User: The target is phosphatidylethanolamine-binding protein from Acetobacteraceae.

Target sequence: MGVMTVTLAMAPGPGFPEGSPAHRYILALALDGDGRPDAPAWIADEEPWPAMRIRPGETDIRGDVQYDEDSGWSLRFFNQADDRSDAPATGLTVHETLRPGAYVTVNEPEGEARSFRVVGVEAV

Starting nanobody, numbered sequentially along the chain: EVQLVESGGGVVQPGGSLRLSCAASGFAVYSYDLYWYRQAAGIERELIASIGAFGGTNYVDSVKGRFTISRDNSENTMYLQMNSLRAEDTGLYYCARENISSSKSYGIYDRGELYWGQGTLVTVSS

Backbone model:
């Protein structure tokens, strides 16, 4: 299996000076030879790459990993059935090899960018 | 083509154990939520266990502590370990996969009817 489970936890930042291990994203994605999300693999794969958003006090929300040549990587979270549009995308900016201790910038739809730290990378 | 094939059913005495298998083809088991249902004679199918794409599990109270759902991604197979079996566990056991729309090109999230296997019979009798 070329797909890895990557777990992100909120790093220190505004409102959370110690970070928050309870605010998490969990993603399934293939990594290239440099340990970054593998765009050719995503384009070629007919299976969804699942994602999960975990926030304290909220129901966990299921989604998937998306790639666009112009806007890059994002997460799409599945909304309630009575809303006819998808939730706005959550941007992912990967600055470095995804290994424990690395940082990913998450651009949530409400416009606030936050740092998340990779806390796990495991084969699926 | 999505296919699910159950196996491992049989006749067992009360207190015994069985392990059911659900061999999947046409999709990767790690990408989807998966379920075990059972159906006793004359009754609607009931959900008894689920396993999420990232390993979260849930059980109905009647099987909690006795049944364990698991997944082997390398074999593309889901399992149900059933311990401490009781007469009321008798029935047809079905595995199922969630039916979600392809996520790459659509702008609207949809859920359809589950994909089902054919079932495997479990009989618990003395």
């Amino acid at each position: 299996m070329g797909v890895m489970t990557v777990t992100l936890a909120m790093a220190p930042g505004p409102g959370f000076p110690e970070g928050s291990p309870a605010h998490r994203y969990i993603l399934a994605l293939a990594l290239d030879g440099d340990g970054r999300p593998d765009a050719p693999a995503w384009i070629a794969d007919e299976e969804p790459w699942p994602a999960m958003r975990i926030r304290p006090g909220e129901t966990d929300i299921r989604g998937d990993v998306q790639y666009d040549e112009d806007s890059g990587w994002s997460l799409r979270f599945f909304n309630q059935a009575d809303d006819r549009s998808d939730a706005p995308a959550t941007g992912l900016t990967v600055h470095e090899t995804l290994r424990p201790g690395a940082y990913v910038t998450v651009n949530e739809p409400e416009g606030e960018a936050r740092s998340f730290r990779v806390v796990g990378v495991e084969a699926v | 083509e999505v296919q699910l094939v159950e196996s491992g059913g049989g006749v067992v005495q009360p207190g015994g154990s069985l392990r059911l298998s659900c061999a999947a083809s046409g999709f990767a088991v790690y990408s989807y939520d998966l379920y075990w249902y059972r159906q006793a004679a004359g009754i609607e199918r009931e959900l008894i266990a689920s396993i999420g794409a990232f390993g979260g599990t849930n059980y109905v109270d009647s099987v909690k502590g006795r049944f364990t759902i698991s997944r082997d991604n390398s074999e593309n197979t889901m399992y149900l370990q059933m311990n401490s079996l009781r007469a009321e566990d008798t029935g047809l056991y079905y595995c199922a996969r969630e039916n979600i729309s392809s996520s790459k090109s659509y702008g609207i999230y949809d859920r359809g009817e589950l994909y089902w296997g054919q079932g495997t019979l479990v009989t618990v009798s003395s």

Model: All structures and binding outcomes here are computational predictions, not experimental measurements.

User: Quick sanity check on A53M with F54K in the binder: gain, loss, or wash?

Model: A large predicted loss, so the starting design stays as the baseline. In its CDR2, Ala53 rests against target Pro50, while Phe54 covers target Thr5, Ile26, Leu27, Ala28, Pro50, Ala51 and Met52. The mutant has no reliable placement. A charged lysine probably suits this largely nonpolar patch poorly, but methionine's bulk could also contribute.

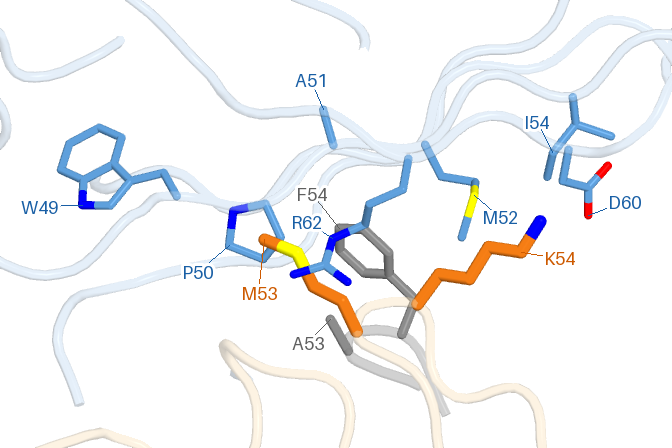
F54K and A53M are overlaid on the earlier pose near target Pro50, Ala51 and Met52, with old side chains gray, new ones orange and target residues blue. Dashes in these pictures mark polar contacts in a single prediction; the text follows the consensus of the predictions, so the two can differ.

User: Does Y32L leave binding intact?

Model: No, it impairs predicted binding. Tyr32 in CDR1 hydrogen-bonds to target Glu47 and lies against Pro48, whereas leucine, lacking both ring and hydroxyl, finds no lasting partner. The pose shifts: binder Ser31 loses target Pro48 and Arg62, and binder Lys104 picks up target Glu46, Glu47 and Pro48, apparently without making up the difference.

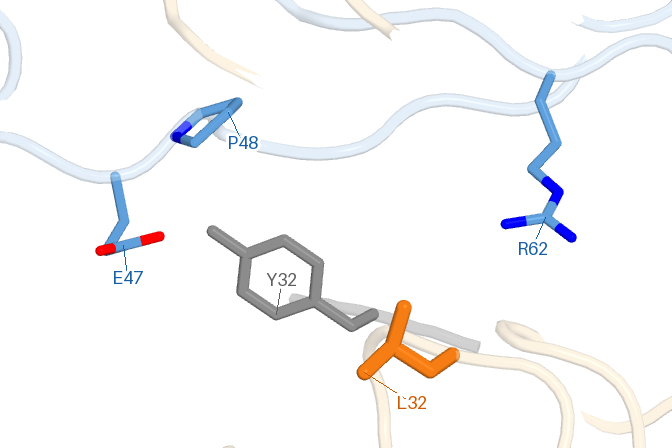
Y32L is shown with target Glu47, Pro48 and Arg62.

User: Is the Y109L mutant predicted to strengthen or weaken binding?

Model: Neither; predicted binding stays about the same, and the swap is not kept. Tyr109 in CDR3 leans on target Phe78. Leucine preserves that contact and also reaches target Asp83, suggesting that this position doesn't require an aromatic ring.

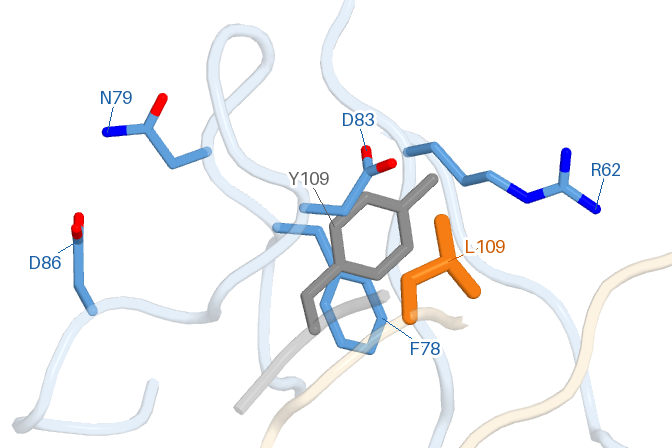
Y109L is shown with target Phe78, Asn79 and Asp83.

User: G26K together with Y32E: gain, loss, or wash?

Model: A large loss in the predictions. In CDR1, Gly26 only grazes target Glu47, while Tyr32 hydrogen-bonds to it. The mutant cannot be placed with confidence. Replacing the ring with a negative charge beside Glu47 is a plausible cause, though the effects of the two swaps can't be separated.

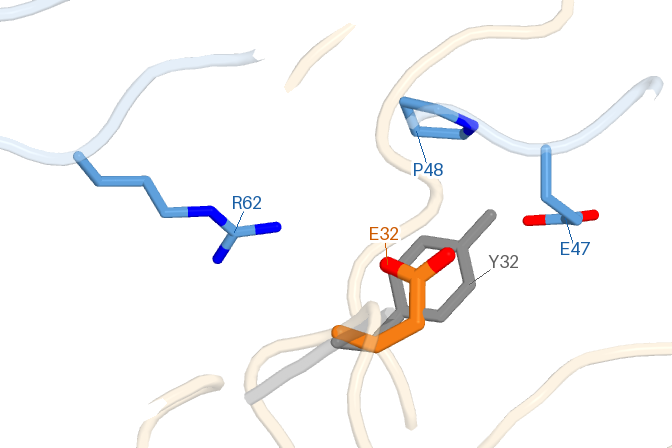
Y32E is shown with target Glu47, Pro48 and Arg62.

User: Does binding survive F27K?

Model: Yes, predicted binding is essentially untouched. Phe27 in CDR1 just brushes target Glu47, whereas lysine forms a salt bridge with target Glu46. Binder Tyr30 gains a hydrogen bond to target Asp45, and both it and binder Tyr32 settle against Glu47, but binder Ser31 loses its backbone bond to target Arg62. The changes seem to cancel, and the baseline keeps Phe27.

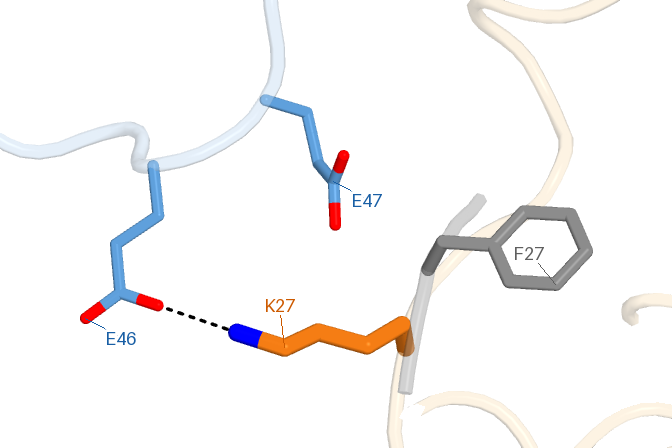
F27K is shown with target Glu46 and Glu47.

User: Should D33Y strengthen or weaken binding?

Model: Neither; computed binding is about level, so Asp33 stays. This CDR1 residue forms a salt bridge with target Arg62, and tyrosine rests against that arginine instead. Binder Ser31 also loses its backbone bond to it. Aromatic rings pair well with arginine's flat charged group, which may offset those losses.

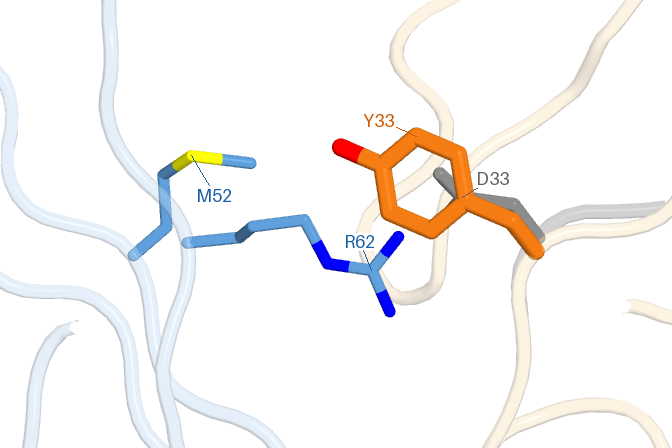
D33Y is shown with target Met52 and Arg62.

User: Quick check on S103T: gain, loss, or wash?

Model: A predicted loss. The backbone of Ser103 in CDR3 hydrogen-bonds to target Gln66, while threonine only skims target Gln66 and Arg76. Its branched side chain may nudge the loop out of position for a bond that this baseline uses.

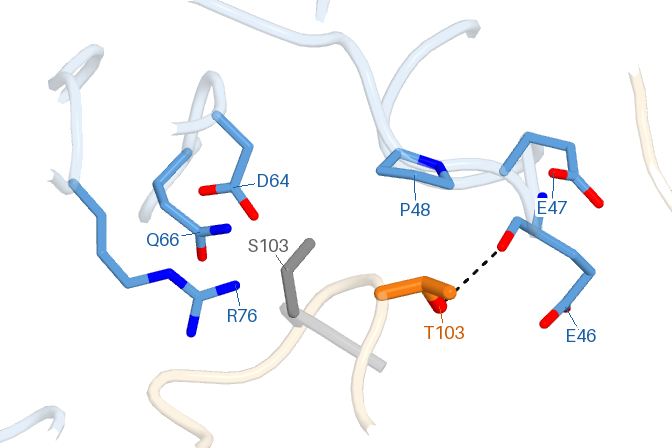
S103T is shown with target Asp64, Gln66 and Arg76.

User: Do Y32N and Y109K together leave binding intact?

Model: No, they are predicted to impair it severely. Binder Tyr32 engages target Glu47 and Pro48, and binder Tyr109 meets target Phe78, but with both replaced no dependable pose emerges. Since leucine is harmful at 32 and tolerated at 109, losing Tyr32 is a reasonable suspect, although a lysine beside Phe78 could add to the damage.

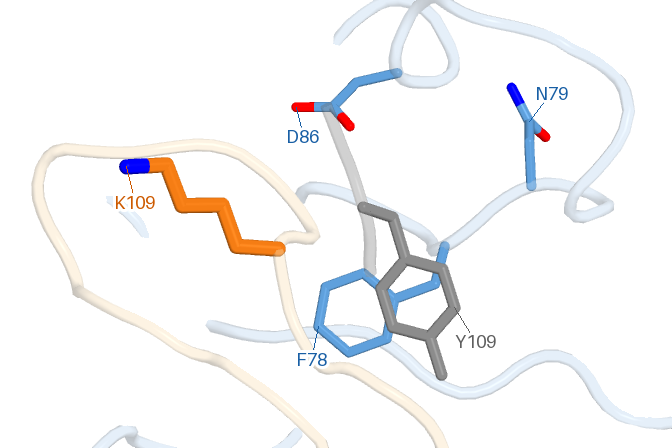
Y109K is overlaid on the earlier pose near target Phe78, Asn79 and Asp86.

User: Is G107S expected to strengthen or weaken binding?

Model: Neither; expected binding hardly moves, and the baseline stands. Gly107 in CDR3 has only glancing contact with target Arg84, Ser85 and Asp86, and serine has similarly faint contact with target Arg76. Neither residue appears to contribute much.

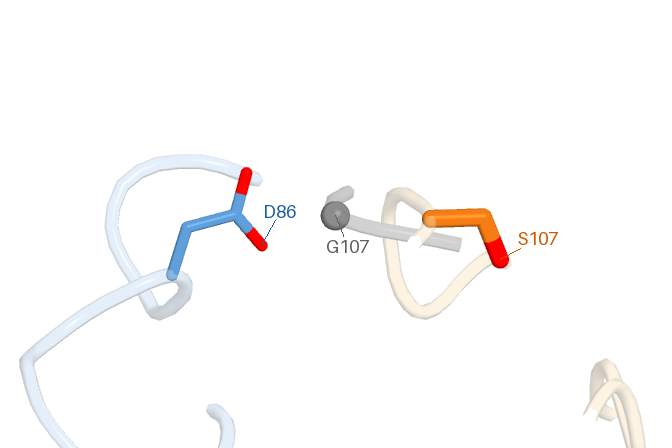
G107S is shown with target Asp86.

User: And K104F: gain, loss, or wash?

Model: A loss, as modelled. Lys104 in CDR3 hydrogen-bonds to the backbone of target Trp42 and Asp45 and lies along Trp42. Phenylalanine sits against target Arg76 instead. Its ring cannot donate hydrogen bonds to backbone carbonyls as lysine's amino group does, so leaving that site vacant probably explains the drop.

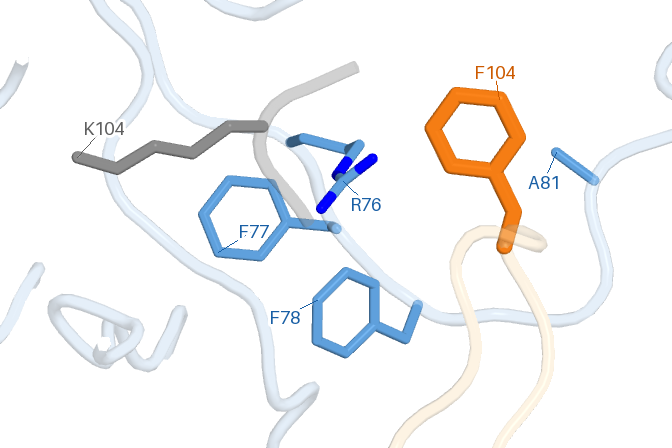
K104F is shown near target Arg76, Phe77 and Phe78, with the old binder overlaid on the new pose.

User: Does S31G leave binding intact?

Model: No, predicted binding falls sharply. Ser31 in CDR1 touches target Pro48 and hydrogen-bonds to its backbone, while its own backbone bonds to target Arg62. The glycine mutant yields no trustworthy pose. Removing the side chain takes away a hydrogen-bond donor and may also make the loop too flexible.

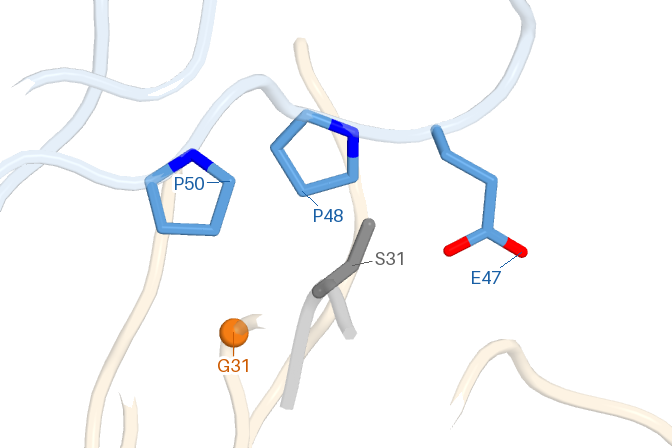
S31G is shown with target Glu47, Pro48 and Pro50.

User: Is the A53F mutant predicted to bind more strongly or more weakly?

Model: Much more weakly, by prediction. Binder Ala53 touches target Pro50, and phenylalanine extends to target Met52 and Arg62 as well, while binder Ser31 loses its packing against target Pro48. These contacts alone don't explain so large a drop. The ring may crowd a spot better suited to a small residue.

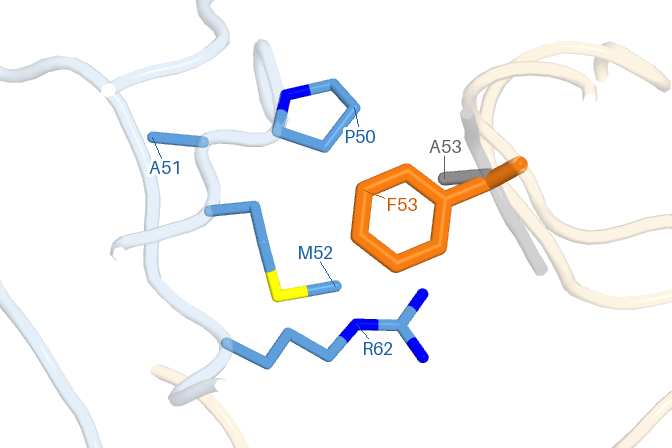
A53F is shown with target Pro50, Met52 and Arg62.

User: Sanity check on D33R plus I100Y: gain, loss, or wash?

Model: A computed loss. Binder Asp33's salt bridge to target Arg62 gives way to two positive charges close together, and binder Ser31 loses its bond to Arg62. In CDR3, Ile100 barely reaches target Arg62 and Phe78, whereas tyrosine nestles against target Pro48 and Phe78 and hydrogen-bonds to Asp64. Repulsion may outweigh those additions, but neither swap is tested alone.

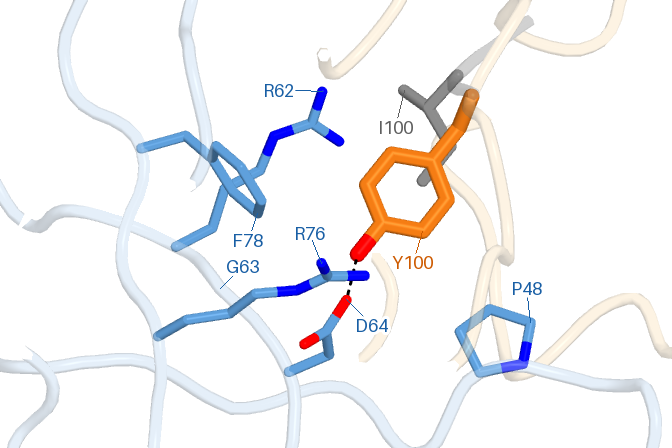
I100Y is shown with target Pro48, Asp64 and Phe78.

User: Does S102K with Y109F leave binding intact?

Model: Yes, and it improves predicted binding, so both CDR3 swaps enter the baseline. Ser102 has no stable partner, but lysine hydrogen-bonds to the backbone of target Trp42 and Asp45 and lies against Trp42, Glu47 and Pro48. Binder Lys104 gives up Trp42, and binder Ser101 gains a backbone bond to target Arg76. Phe109 loses the tyrosine's steady contact with target Phe78 in this model. Lysine may fit the Trp42 site better from position 102, though the gain belongs to the pair.

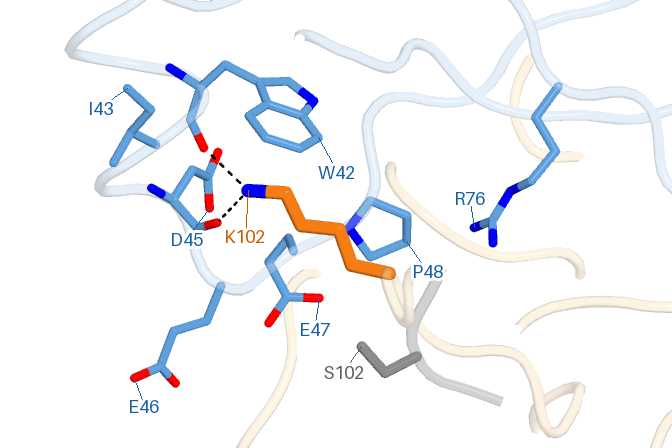
S102K is shown with target Trp42, Asp45, Glu47 and Pro48.

User: On that baseline, is S31R predicted to strengthen or weaken binding?

Model: It is predicted to strengthen it, and the swap is carried forward. Binder Ser31 touches target Pro48 and bonds to its backbone. Arginine keeps that bond, adds another to the backbone of target Glu47 and forms a salt bridge with Asp45. The backbone of binder Ala28 also gains a bond to Glu47. A long, positive hydrogen-bond donor seems well matched to this acidic loop.

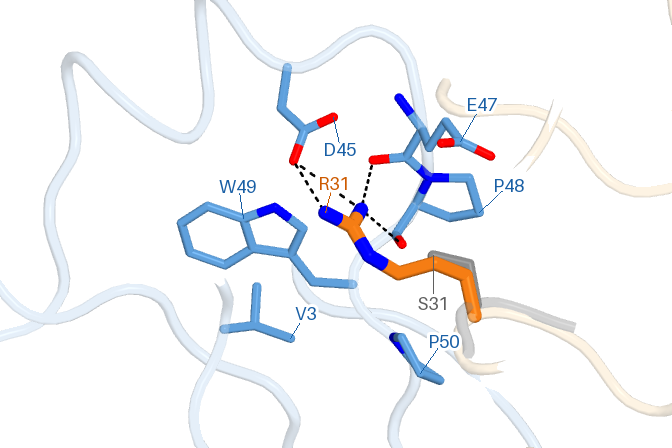
S31R is shown with target Asp45, Glu47 and Pro48.

User: S103V: gain, loss, or wash?

Model: A predicted wash, so Ser103 stays. In this baseline it only grazes target Gln66 and Arg76, and valine grazes just Arg76. The earlier backbone bond to Gln66 is already absent, which may be why a branched residue is tolerated here while threonine hurts in the starting design.

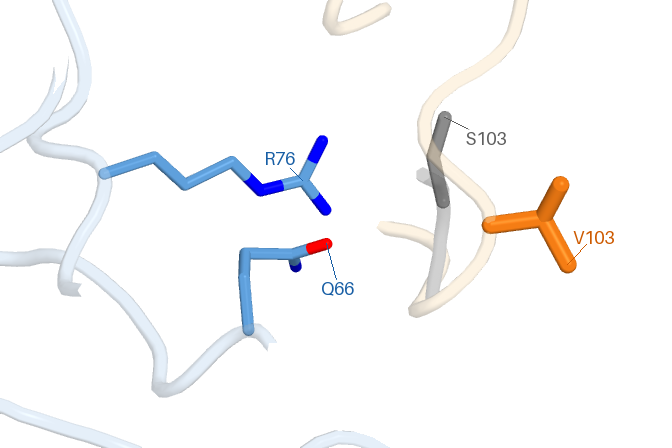
S103V is shown with target Gln66 and Arg76.

User: Which design comes out best overall?

Model: The one carrying S31R, S102K and Y109F. It is predicted to bind far better than the start, with a confidently modelled interface.

Final sequence: EVQLVESGGGVVQPGGSLRLSCAASGFAVYRYDLYWYRQAAGIERELIASIGAFGGTNYVDSVKGRFTISRDNSENTMYLQMNSLRAEDTGLYYCARENISKSKSYGIFDRGELYWGQGTLVTVSS

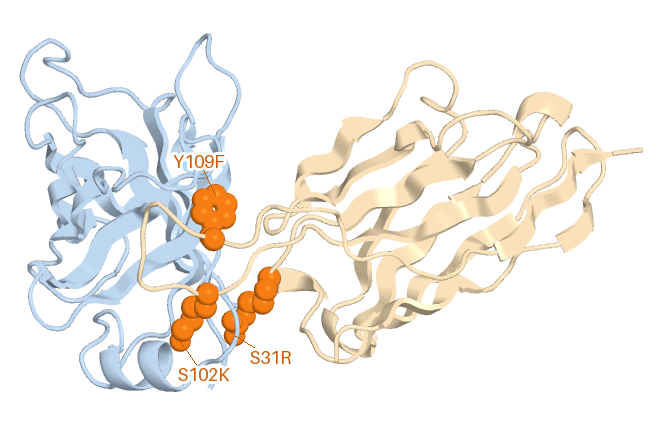
The whole final complex is shown with the target pale blue, the binder pale orange and the side chains changed by S31R, S102K and Y109F as orange spheres.

User: What does this target want from a binder?

Model: The predictions favor long, positive hydrogen-bond donors facing the target's stretch from Trp42 to Pro48, supplied by binder Arg31 and Lys102, the latter tested only alongside Y109F. Placement seems to matter, since a new salt bridge from binder position 27 brings no net gain. They also favor tyrosine at 32 against target Glu47 and Pro48, and a small Ala53 beside an aromatic Phe54 on the nonpolar patch around target Pro50.

Target Arg62 pairs with binder Asp33 and Glu98, though tyrosine is tolerated at 33. Target Arg76 and Phe78 support CDR3, including Phe109 in the final model, a position where leucine also appears acceptable.

The predictions argue against glycine at 31, replacing Tyr32 and adding bulk at 53, and against giving up CDR3's hydrogen bonds with nothing in their place. Positive charge at 33 or 54 also looks unfavorable, though that evidence comes only from paired swaps.